User: The target is the single-stranded DNA-binding protein from a Deltaproteobacteria bacterium, possibly just one domain of it.
Target sequence: MFYFNRIILAGRVLENPEIRYTRKGSVVCLFSLWLKETGMKELEGVKNEFKIPIIAIGSGEDFVKAINKGDNLFVEGSLLKRIWEKEGVLKEEAVVLAKKIITIKGGKNVEPEKSG
Starting nanobody, numbered sequentially along the chain: QVQLQESGGGLVQPGGSLRLSCAASGLEDGWEVMSWYRQAPGKERELVATTDNVFGRTQYADSVKGRFTISRDNAKNTVSLQMNSLKPEDTAVYYCNLNLITADGASNYWGQGTQVTVSS

Co-folded model of the target and the binder:
Amino acid sequence: MFYFNRIILAGRVLENPEIRYTRKGSVVCLFSLWLKETGMKELEGVKNEFKIPIIAIGSGEDFVKAINKGDNLFVEGSLLKRIWEKEGVLKEEAVVLAKKIITIKGGKNVEPEKSG
Amino acid sequence: QVQLQESGGGLVQPGGSLRLSCAASGLEDGWEVMSWYRQAPGKERELVATTDNVFGRTQYADSVKGRFTISRDNAKNTVSLQMNSLKPEDTAVYYCNLNLITADGASNYWGQGTQVTVSS
């Protein structure tokens, strides 16, 4: 029996993350990433734009400071399902457990200028 | 080794009350989402109530809102389900469930179940 579960995304942060801490100080960070599939024309019953919840758990606060509403992120992680409540009703939804998050500022990586 | 130990089930008359408890041991540090599910004979297991150790969110199935209360004792790593105004429809095996989410992944654990019978 083979299992493989990896998801790779790039998208925009829809709201400032909800941030909490475990008893031993690990950060639990929850936010939504807006995704858009470009180049897709017509495909009945398929949304080209949608959001997906991202869960990030990590040590230290550095990655928390790097995530703000409107940021463009690269996210690598695993796809999970969770149960949550919407307006008093329990629902099941897909969520990504992030293993790697990179903030993309200005849409490009720029090498540092060298000084003599 | 993660272990979930349930207690508090039994026989009760309609309108009565019971309190279920679930003690968790052997946990790594993480986001602990603890839930009670129930399964009546011939039916699928259904979610009853859930809570977590980080955000403090509590959620209930519509069928138990106002009658059941889930609570958590962080010092003892226990979750309780106070069941009031019990009805025959609440008769089921009740299961404790833990979803433990860490930086490395998510793990799911089930208790052995405890029988609740509401009958006159």
Structures and outcomes alike are computed, not measured: each effect we discuss rests on how a structure prediction model scores the interface. What happens to predicted binding if we go with D29G and G105K together?

Reply: D29 sits in CDR1, where its side chain hydrogen-bonds to the target's T22 and S26 and lies against T22 and K24. G105, in CDR3, only grazes the target's L97 and K99. With both mutations, binding is predicted to get weaker, and the model no longer settles on a reliable placement for either residue. Glycine has no side chain to replace the aspartate's hydrogen bonds, which may be part of the reason, but the pair can't be separated here. The parent sequence stays as it was.

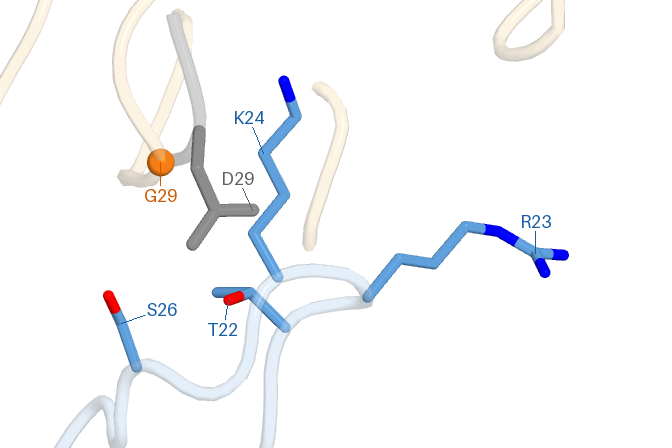
Close-up of D29G, with the old side chain in gray, the new residue in orange and the target's T22, R23, K24 and S26 in blue. Only one of the repeated predictions is pictured each time, with dashes for its possible hydrogen bonds; the text follows the consensus of the predictions, so the two can differ.

User: Next is V54L, in CDR2. I'm worried it might wreck binding. Should I be?

Reply: V54 rests on the target's R20 and V28, two neighbouring strand residues. No, the mutation is predicted to enhance binding. L54 still covers R20 and V28, adds contact with T22, and its backbone hydrogen-bonds to R20. Some contacts elsewhere disappear, from L47 to I83 and L90 and from Q59 to E85, so the gain isn't uniform. The likely reason is that leucine is a larger nonpolar side chain and covers more of this surface. V54L is carried forward into the parent sequence.

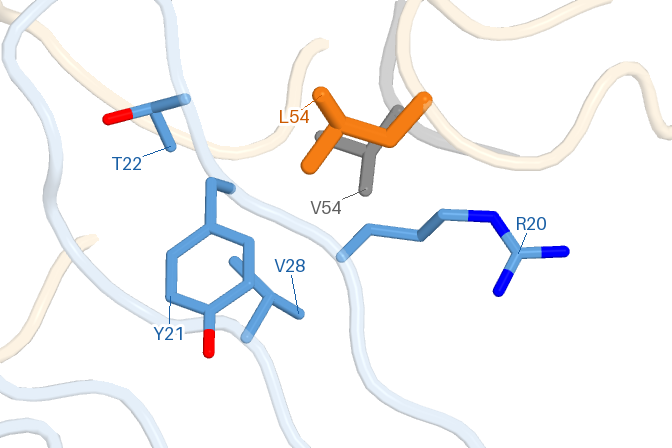
Close-up of V54L beside the target's R20, Y21, T22 and V28.

User: Would you please tell me where the W31V plus R57H variant stands relative to the parent sequence in terms of binding the target?

Reply: W31, in CDR1, covers a greasy patch made of the target's V28, L30 and I55. R57, in CDR2, forms a salt bridge with the target's E18. The variant is predicted to fall far behind the parent sequence, and neither new residue has a dependable modelled position. Valine is much smaller than tryptophan and would probably leave part of that patch uncovered. Histidine is also a weaker positive partner for E18, and the two effects can't be told apart. Neither mutation is kept.

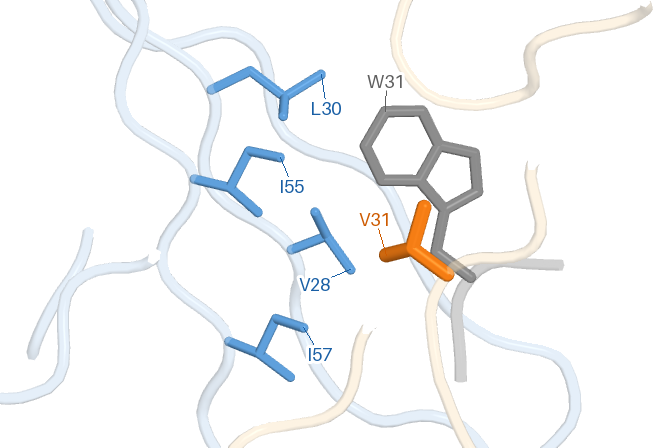
Close-up of W31V beside the target's V28, L30, I55 and I57.

User: Can you please tell me, is the D29N plus G105M variant better, worse, or the same as the parent sequence for binding the target?

Reply: In the current parent, D29 hydrogen-bonds to T22 and to the backbone of K24, and packs against both. G105 makes only faint contact with L97. The variant is predicted to be much worse, again without a trustworthy pose for the changed residues. Asparagine is close to aspartate in size but carries no negative charge, so a plausible factor is a poorer match to the positive R23 and K24 on the target's loop. G105M may contribute as well. The parent sequence doesn't change.

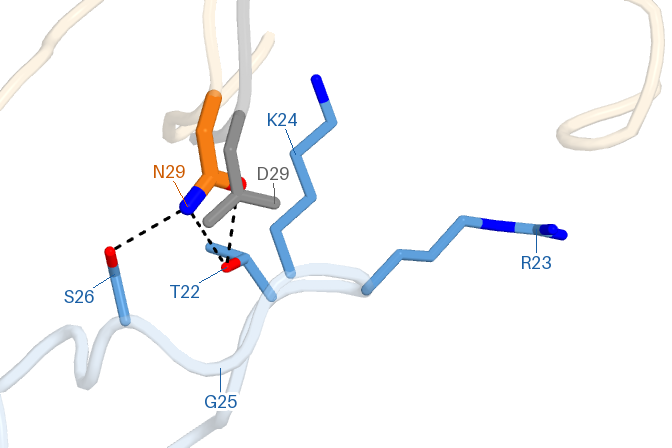
Close-up of D29N beside the target's T22, R23, K24, G25 and S26.

User: Assess whether F55S damages predicted binding to the target.

Reply: F55 is a CDR2 residue whose ring lies against four of the target's strand residues: E18, R20, V28 and L30. The mutation does do damage; binding is predicted to suffer severely, and S55 can't be placed with any certainty. This is a single change, so the loss belongs to position 55. Serine is small and polar, and probably can't fill the space the phenylalanine ring occupied. F55 stays.

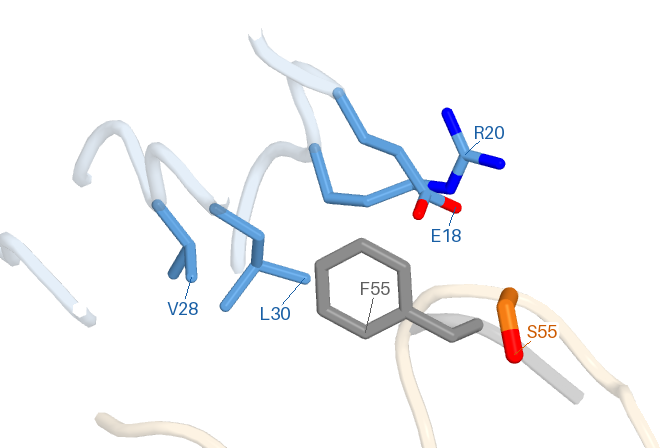
Close-up of F55S beside the target's E18, R20, V28 and L30.

User: What happens to predicted binding if we go with F55Y instead? It keeps a ring at the same CDR2 position.

Reply: The ring being replaced is the one against E18, R20, V28 and L30. Nothing really happens; predicted binding is roughly unchanged. Y55 keeps all four contacts and adds hydrogen bonds to the backbone of E18 and V28. Binder residues L47 and T50 also gain contact with the target's I83, and L47 with L90. The retained aromatic ring probably explains why nothing is lost, though the contacts don't show why the extra ones bring no benefit. The parent sequence keeps F55.

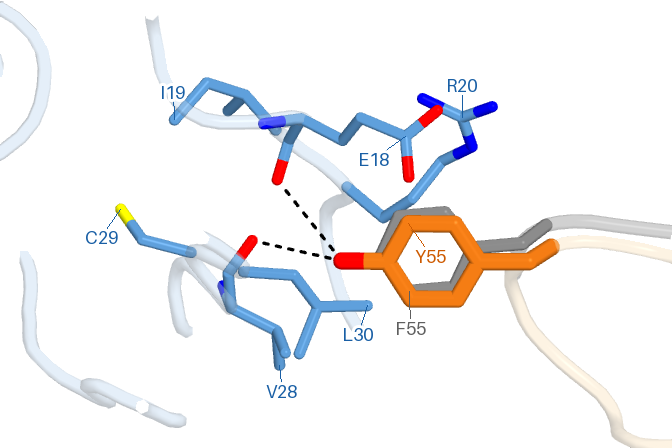
Close-up of F55Y beside the target's E18, I19, R20, V28, C29 and L30.

User: I'm worried T102I, in CDR3, might wreck binding. Should I be?

Reply: T102 makes only slight contact with the target's I57 and L97. No, the mutation is predicted to leave binding alone. I102 touches the same two residues just as lightly. Isoleucine is more nonpolar than threonine, but at the edge of the contact that property probably has little to act on. T102 remains in the parent sequence.

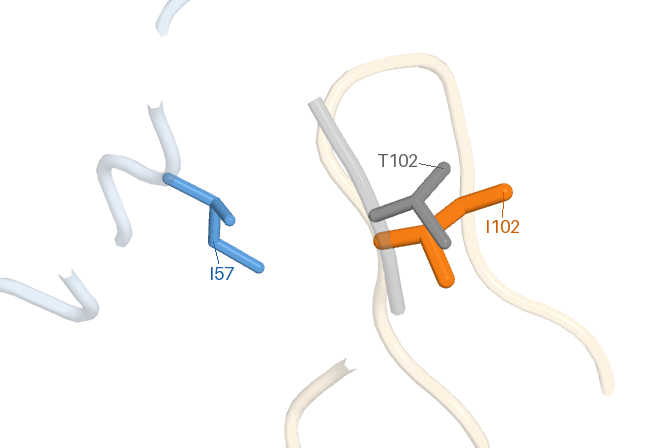
Close-up of T102I beside the target's I57.

User: Would you please tell me where the D29W plus A103V variant stands relative to the parent sequence in terms of binding the target?

Reply: D29 is still hydrogen-bonded to T22 and to the backbone of K24, while A103, in CDR3, packs on the target's I57. The variant is predicted to be far behind the parent sequence, with no reliable position for either new side chain. Tryptophan is bulky and uncharged, so it probably can't stand in for a small acid beside R23 and K24. A103V changes a real contact too, so the blame can't be assigned with certainty. Both mutations are dropped.

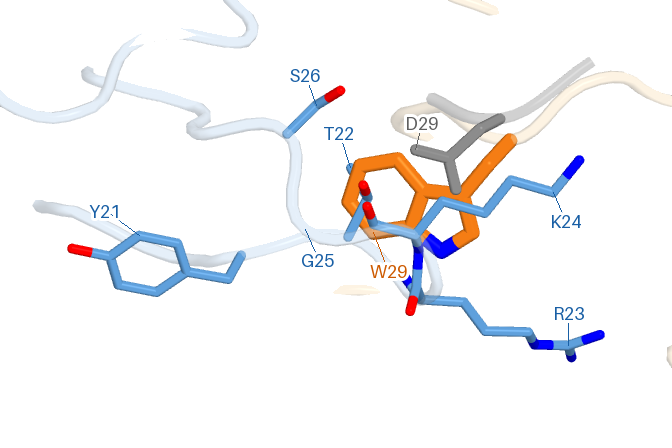
Close-up of D29W, laid onto the earlier design's pose, beside the target's Y21, T22, R23, K24, G25 and S26.

User: Can you please tell me, is the V33Y plus Q59I variant better, worse, or the same as the parent sequence for binding the target?

Reply: V33, in CDR1, has no steady contact with the target, and Q59, in CDR2, only brushes W84. The variant is predicted to be better. Y33 now hydrogen-bonds to the target's R82, and I59 packs on W84 and E85. A nonpolar side chain probably suits W84's large aromatic surface, and tyrosine brings a polar group within reach of R82. Which mutation matters more isn't known. Both are carried forward.

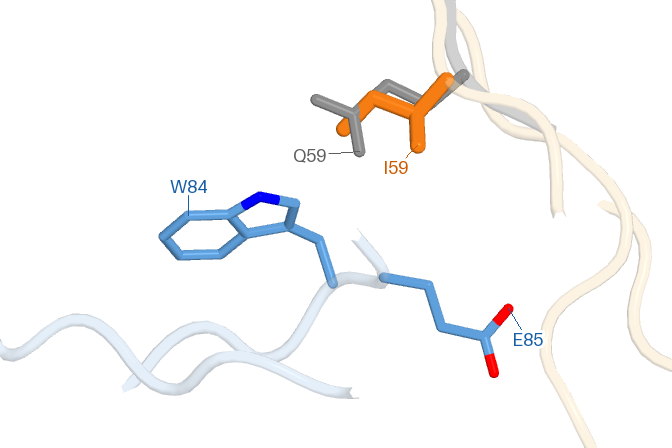
Close-up of Q59I beside the target's W84 and E85.

User: Assess whether L54V plus I59Q damages predicted binding. These restore the starting residues at two CDR2 positions.

Reply: L54 packs on R20, T22 and V28 and has a backbone hydrogen bond to R20; I59 packs on W84 and E85. The mutations do damage binding, which is predicted to suffer heavily. V54 keeps R20 and V28 but loses T22 and the backbone hydrogen bond. Q59 still packs on W84 and hydrogen-bonds to the backbone of E85. Less nonpolar coverage is the likely reason, though the two reversals aren't separated. L54 and I59 stay.

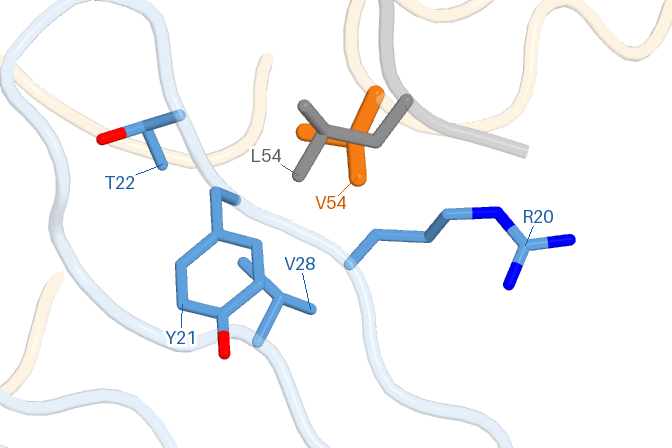
Close-up of L54V beside the target's R20, Y21, T22 and V28.

User: What happens to predicted binding if we go with E28D, in CDR1?

Reply: E28 has no steady contact with the target. Nothing really happens; predicted binding is roughly unchanged. D28 has no steady contact either. The swap keeps the negative charge and shortens the side chain, at a spot that appears to lie outside the interface. The parent sequence is unaltered.

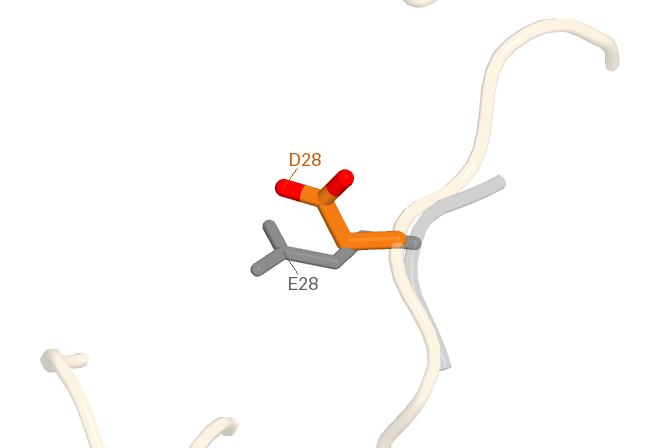
Close-up of E28D, with no target residue close enough to be drawn.

User: I'm worried D29L might wreck binding. Should I be? This time position 29 changes alone.

Reply: D29 now hydrogen-bonds to T22 and to the backbone of both R23 and K24, and packs on K24. Yes, binding is predicted to worsen sharply, and L29 has no dependable pose. Leucine is similar in size to aspartate but can neither hydrogen-bond through its side chain nor offer a negative charge to this positive loop. With no second mutation involved, the loss is tied to position 29 itself. D29 stays.

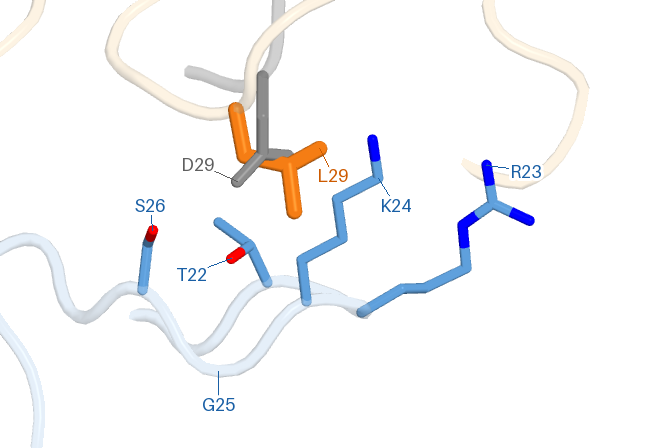
Close-up of D29L beside the target's T22, R23, K24, G25 and S26.

User: Would you please tell me where the E32Y plus R57G variant stands relative to the parent sequence in terms of binding the target?

Reply: E32, in CDR1, forms a salt bridge with the target's R23. R57, in CDR2, does the same with E18 but also sits close to R82, which has the same charge. The variant is predicted to be level with the parent sequence, even though neither Y32 nor G57 has a steady contact with the target. Removing R57 takes away an attraction and a repulsion together, which may partly balance out. The contacts don't fully explain the result. The parent keeps E32 and R57.

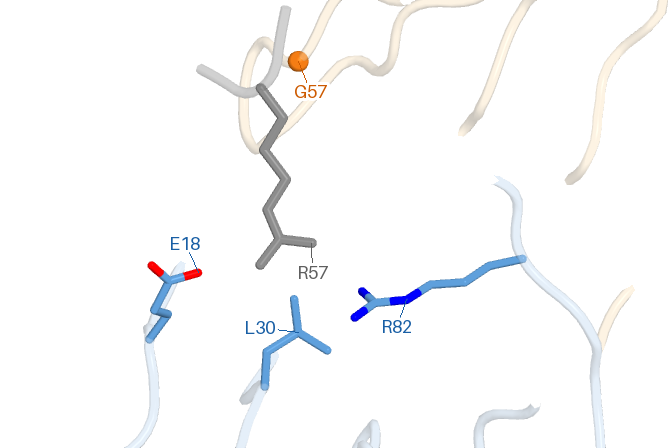
Close-up of R57G beside the target's E18, L30 and R82.

User: Can you please tell me, is the W31Y variant better, worse, or the same as the parent sequence for binding the target?

Reply: W31 packs on V28, L30 and I55. The variant is predicted to be better. Y31 stays against V28 and I55 but gives up L30, and A103 loses its contact with I57. Fewer contacts don't explain a gain, so the cause is open; what can be said is that tyrosine keeps an aromatic ring on the patch. W31Y is carried forward.

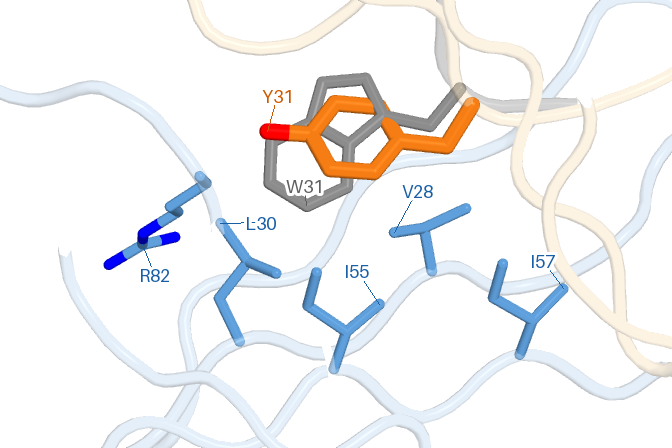
Close-up of W31Y beside the target's V28, L30, I55, I57 and R82.

User: Assess whether E28D damages predicted binding now that the parent sequence has changed.

Reply: E28 still has no steady contact with the target. The mutation does no damage; binding is predicted to be stable. D28 remains clear of the target, and the only listed shift is that R57 is no longer crowded against R82. As before, a like-for-like acid swap away from the interface probably has little to influence. E28 stays.

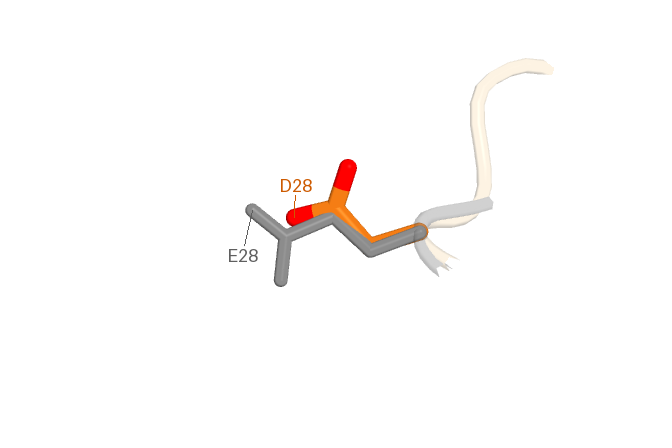
Close-up of E28D in the updated parent, again with no target residue close enough to be drawn.

User: What happens to predicted binding if we go with Y31R?

Reply: Y31 lies on the target's V28 and I55. Binding is predicted to get much weaker. R31 only skims V28, L30, I55 and I57. D29 gains a hydrogen bond to S26 but loses those to the backbone of R23 and K24, and the salt bridge between K65 and the target's E85 goes too. New contacts from Y33 to R82 and I101 to L80 don't make up for it. A charged side chain is probably a poor match for such a nonpolar patch. Y31 is retained.

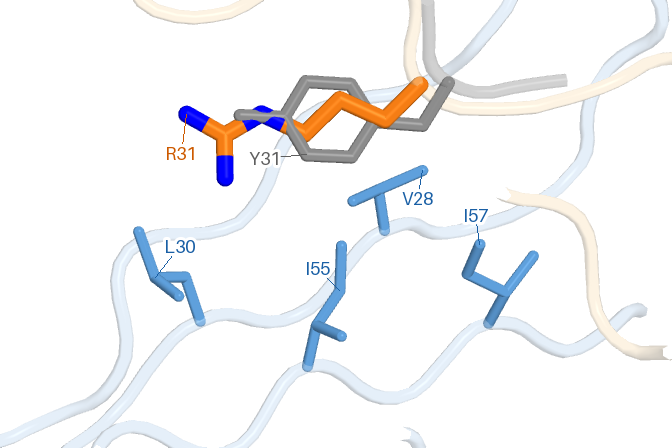
Close-up of Y31R beside the target's V28, L30, I55 and I57.

User: I'm worried G56N, in CDR2, might wreck binding. Should I be?

Reply: G56 makes no steady contact with the target, despite sitting next to F55. No, the mutation is predicted to leave binding alone. N56 doesn't settle against the target either, so its added polar side chain probably neither helps nor obstructs. G56 remains.

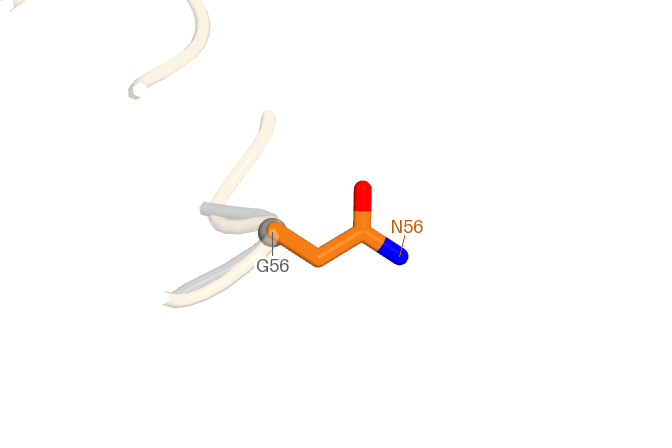
Close-up of G56N, with no target residue close enough to be drawn.

User: Would you please tell me where the D104E variant stands relative to the parent sequence in terms of binding the target?

Reply: D104, in CDR3, hydrogen-bonds to the target's K99 through its backbone rather than its side chain. The variant is predicted to be level with the parent sequence. E104 keeps that same backbone hydrogen bond. Since the charge is also unchanged, the longer side chain probably makes little difference. D104 stays.

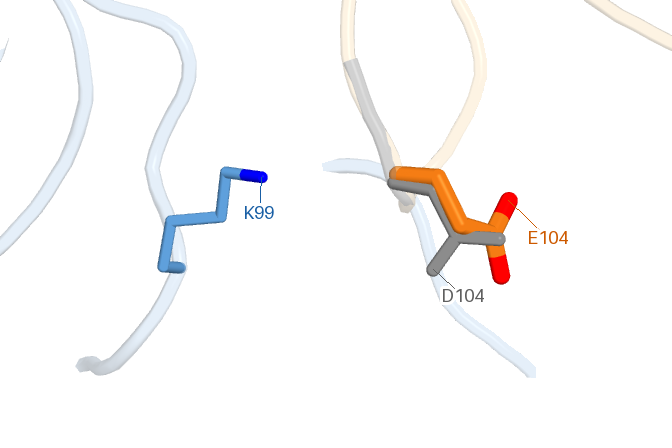
Close-up of D104E beside the target's K99.

User: Can you please tell me, is the Y33W plus L54R variant better, worse, or the same as the parent sequence for binding the target?

Reply: Y33 lightly touches R82, while L54 packs on R20, T22 and V28 and has its backbone hydrogen bond to R20. The variant is predicted to be far worse. The whole pose shifts: W33 packs on R82, and R54 finds a hydrogen bond to S32 and a salt bridge with E93. Y31 gains L30, but F55 loses R20 and V28, and I101 loses I57. Placing a positive charge where leucine met R20 is a likely problem, though Y33W may share the blame. Neither mutation is kept.

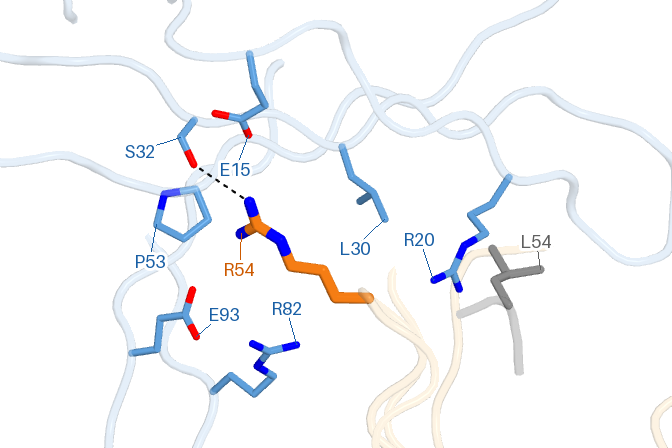
Close-up of L54R, with the old binder laid onto the new pose, beside the target's E15, R20, L30, S32, P53, R82 and E93.

User: Which sequence is the overall best, then?

Reply: The parent sequence as it now stands, with V54L, V33Y, Q59I and W31Y. It is predicted to bind far better than the starting nanobody, although its modelled interface is only moderately confident.
Final sequence: QVQLQESGGGLVQPGGSLRLSCAASGLEDGYEYMSWYRQAPGKERELVATTDNLFGRTIYADSVKGRFTISRDNAKNTVSLQMNSLKPEDTAVYYCNLNLITADGASNYWGQGTQVTVSS

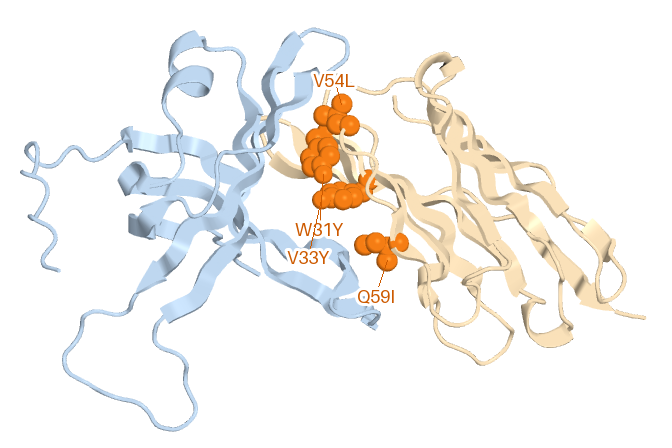
The whole final complex, with the target in pale blue, the binder in pale orange and the side chains that differ from the start as orange spheres.

User: What does this target want from a binder?

Reply: The predictions favor a small acid at 29, facing T22 and the positive loop at R23 and K24. Glycine, asparagine, tryptophan and leucine all fare worse there, and leucine does so on its own.

At 31 they favor an aromatic side chain over V28 and I55, with tyrosine ahead of tryptophan. Arginine does badly, as does valine, though valine was tried only alongside R57H. At 55 they favor a ring against E18, R20, V28 and L30: phenylalanine and tyrosine come out alike, while serine fails.

At 54, leucine beats valine in a direct comparison, and arginine looks poor beside R20, with the caveat that Y33W came with it. Isoleucine at 59, against W84 and E85, and tyrosine at 33, near R82, look favorable, but they arrived together and neither has been tested alone.

Positions 28, 56, 102 and 104 tolerate the modest changes tried. The salt bridges from E32 and R57 seem dispensable, since losing both leaves the prediction unchanged. So the things to avoid are losing the acid at 29, shrinking the ring at 55, and putting positive charge on the nonpolar patch at 31 or, more tentatively, next to R20.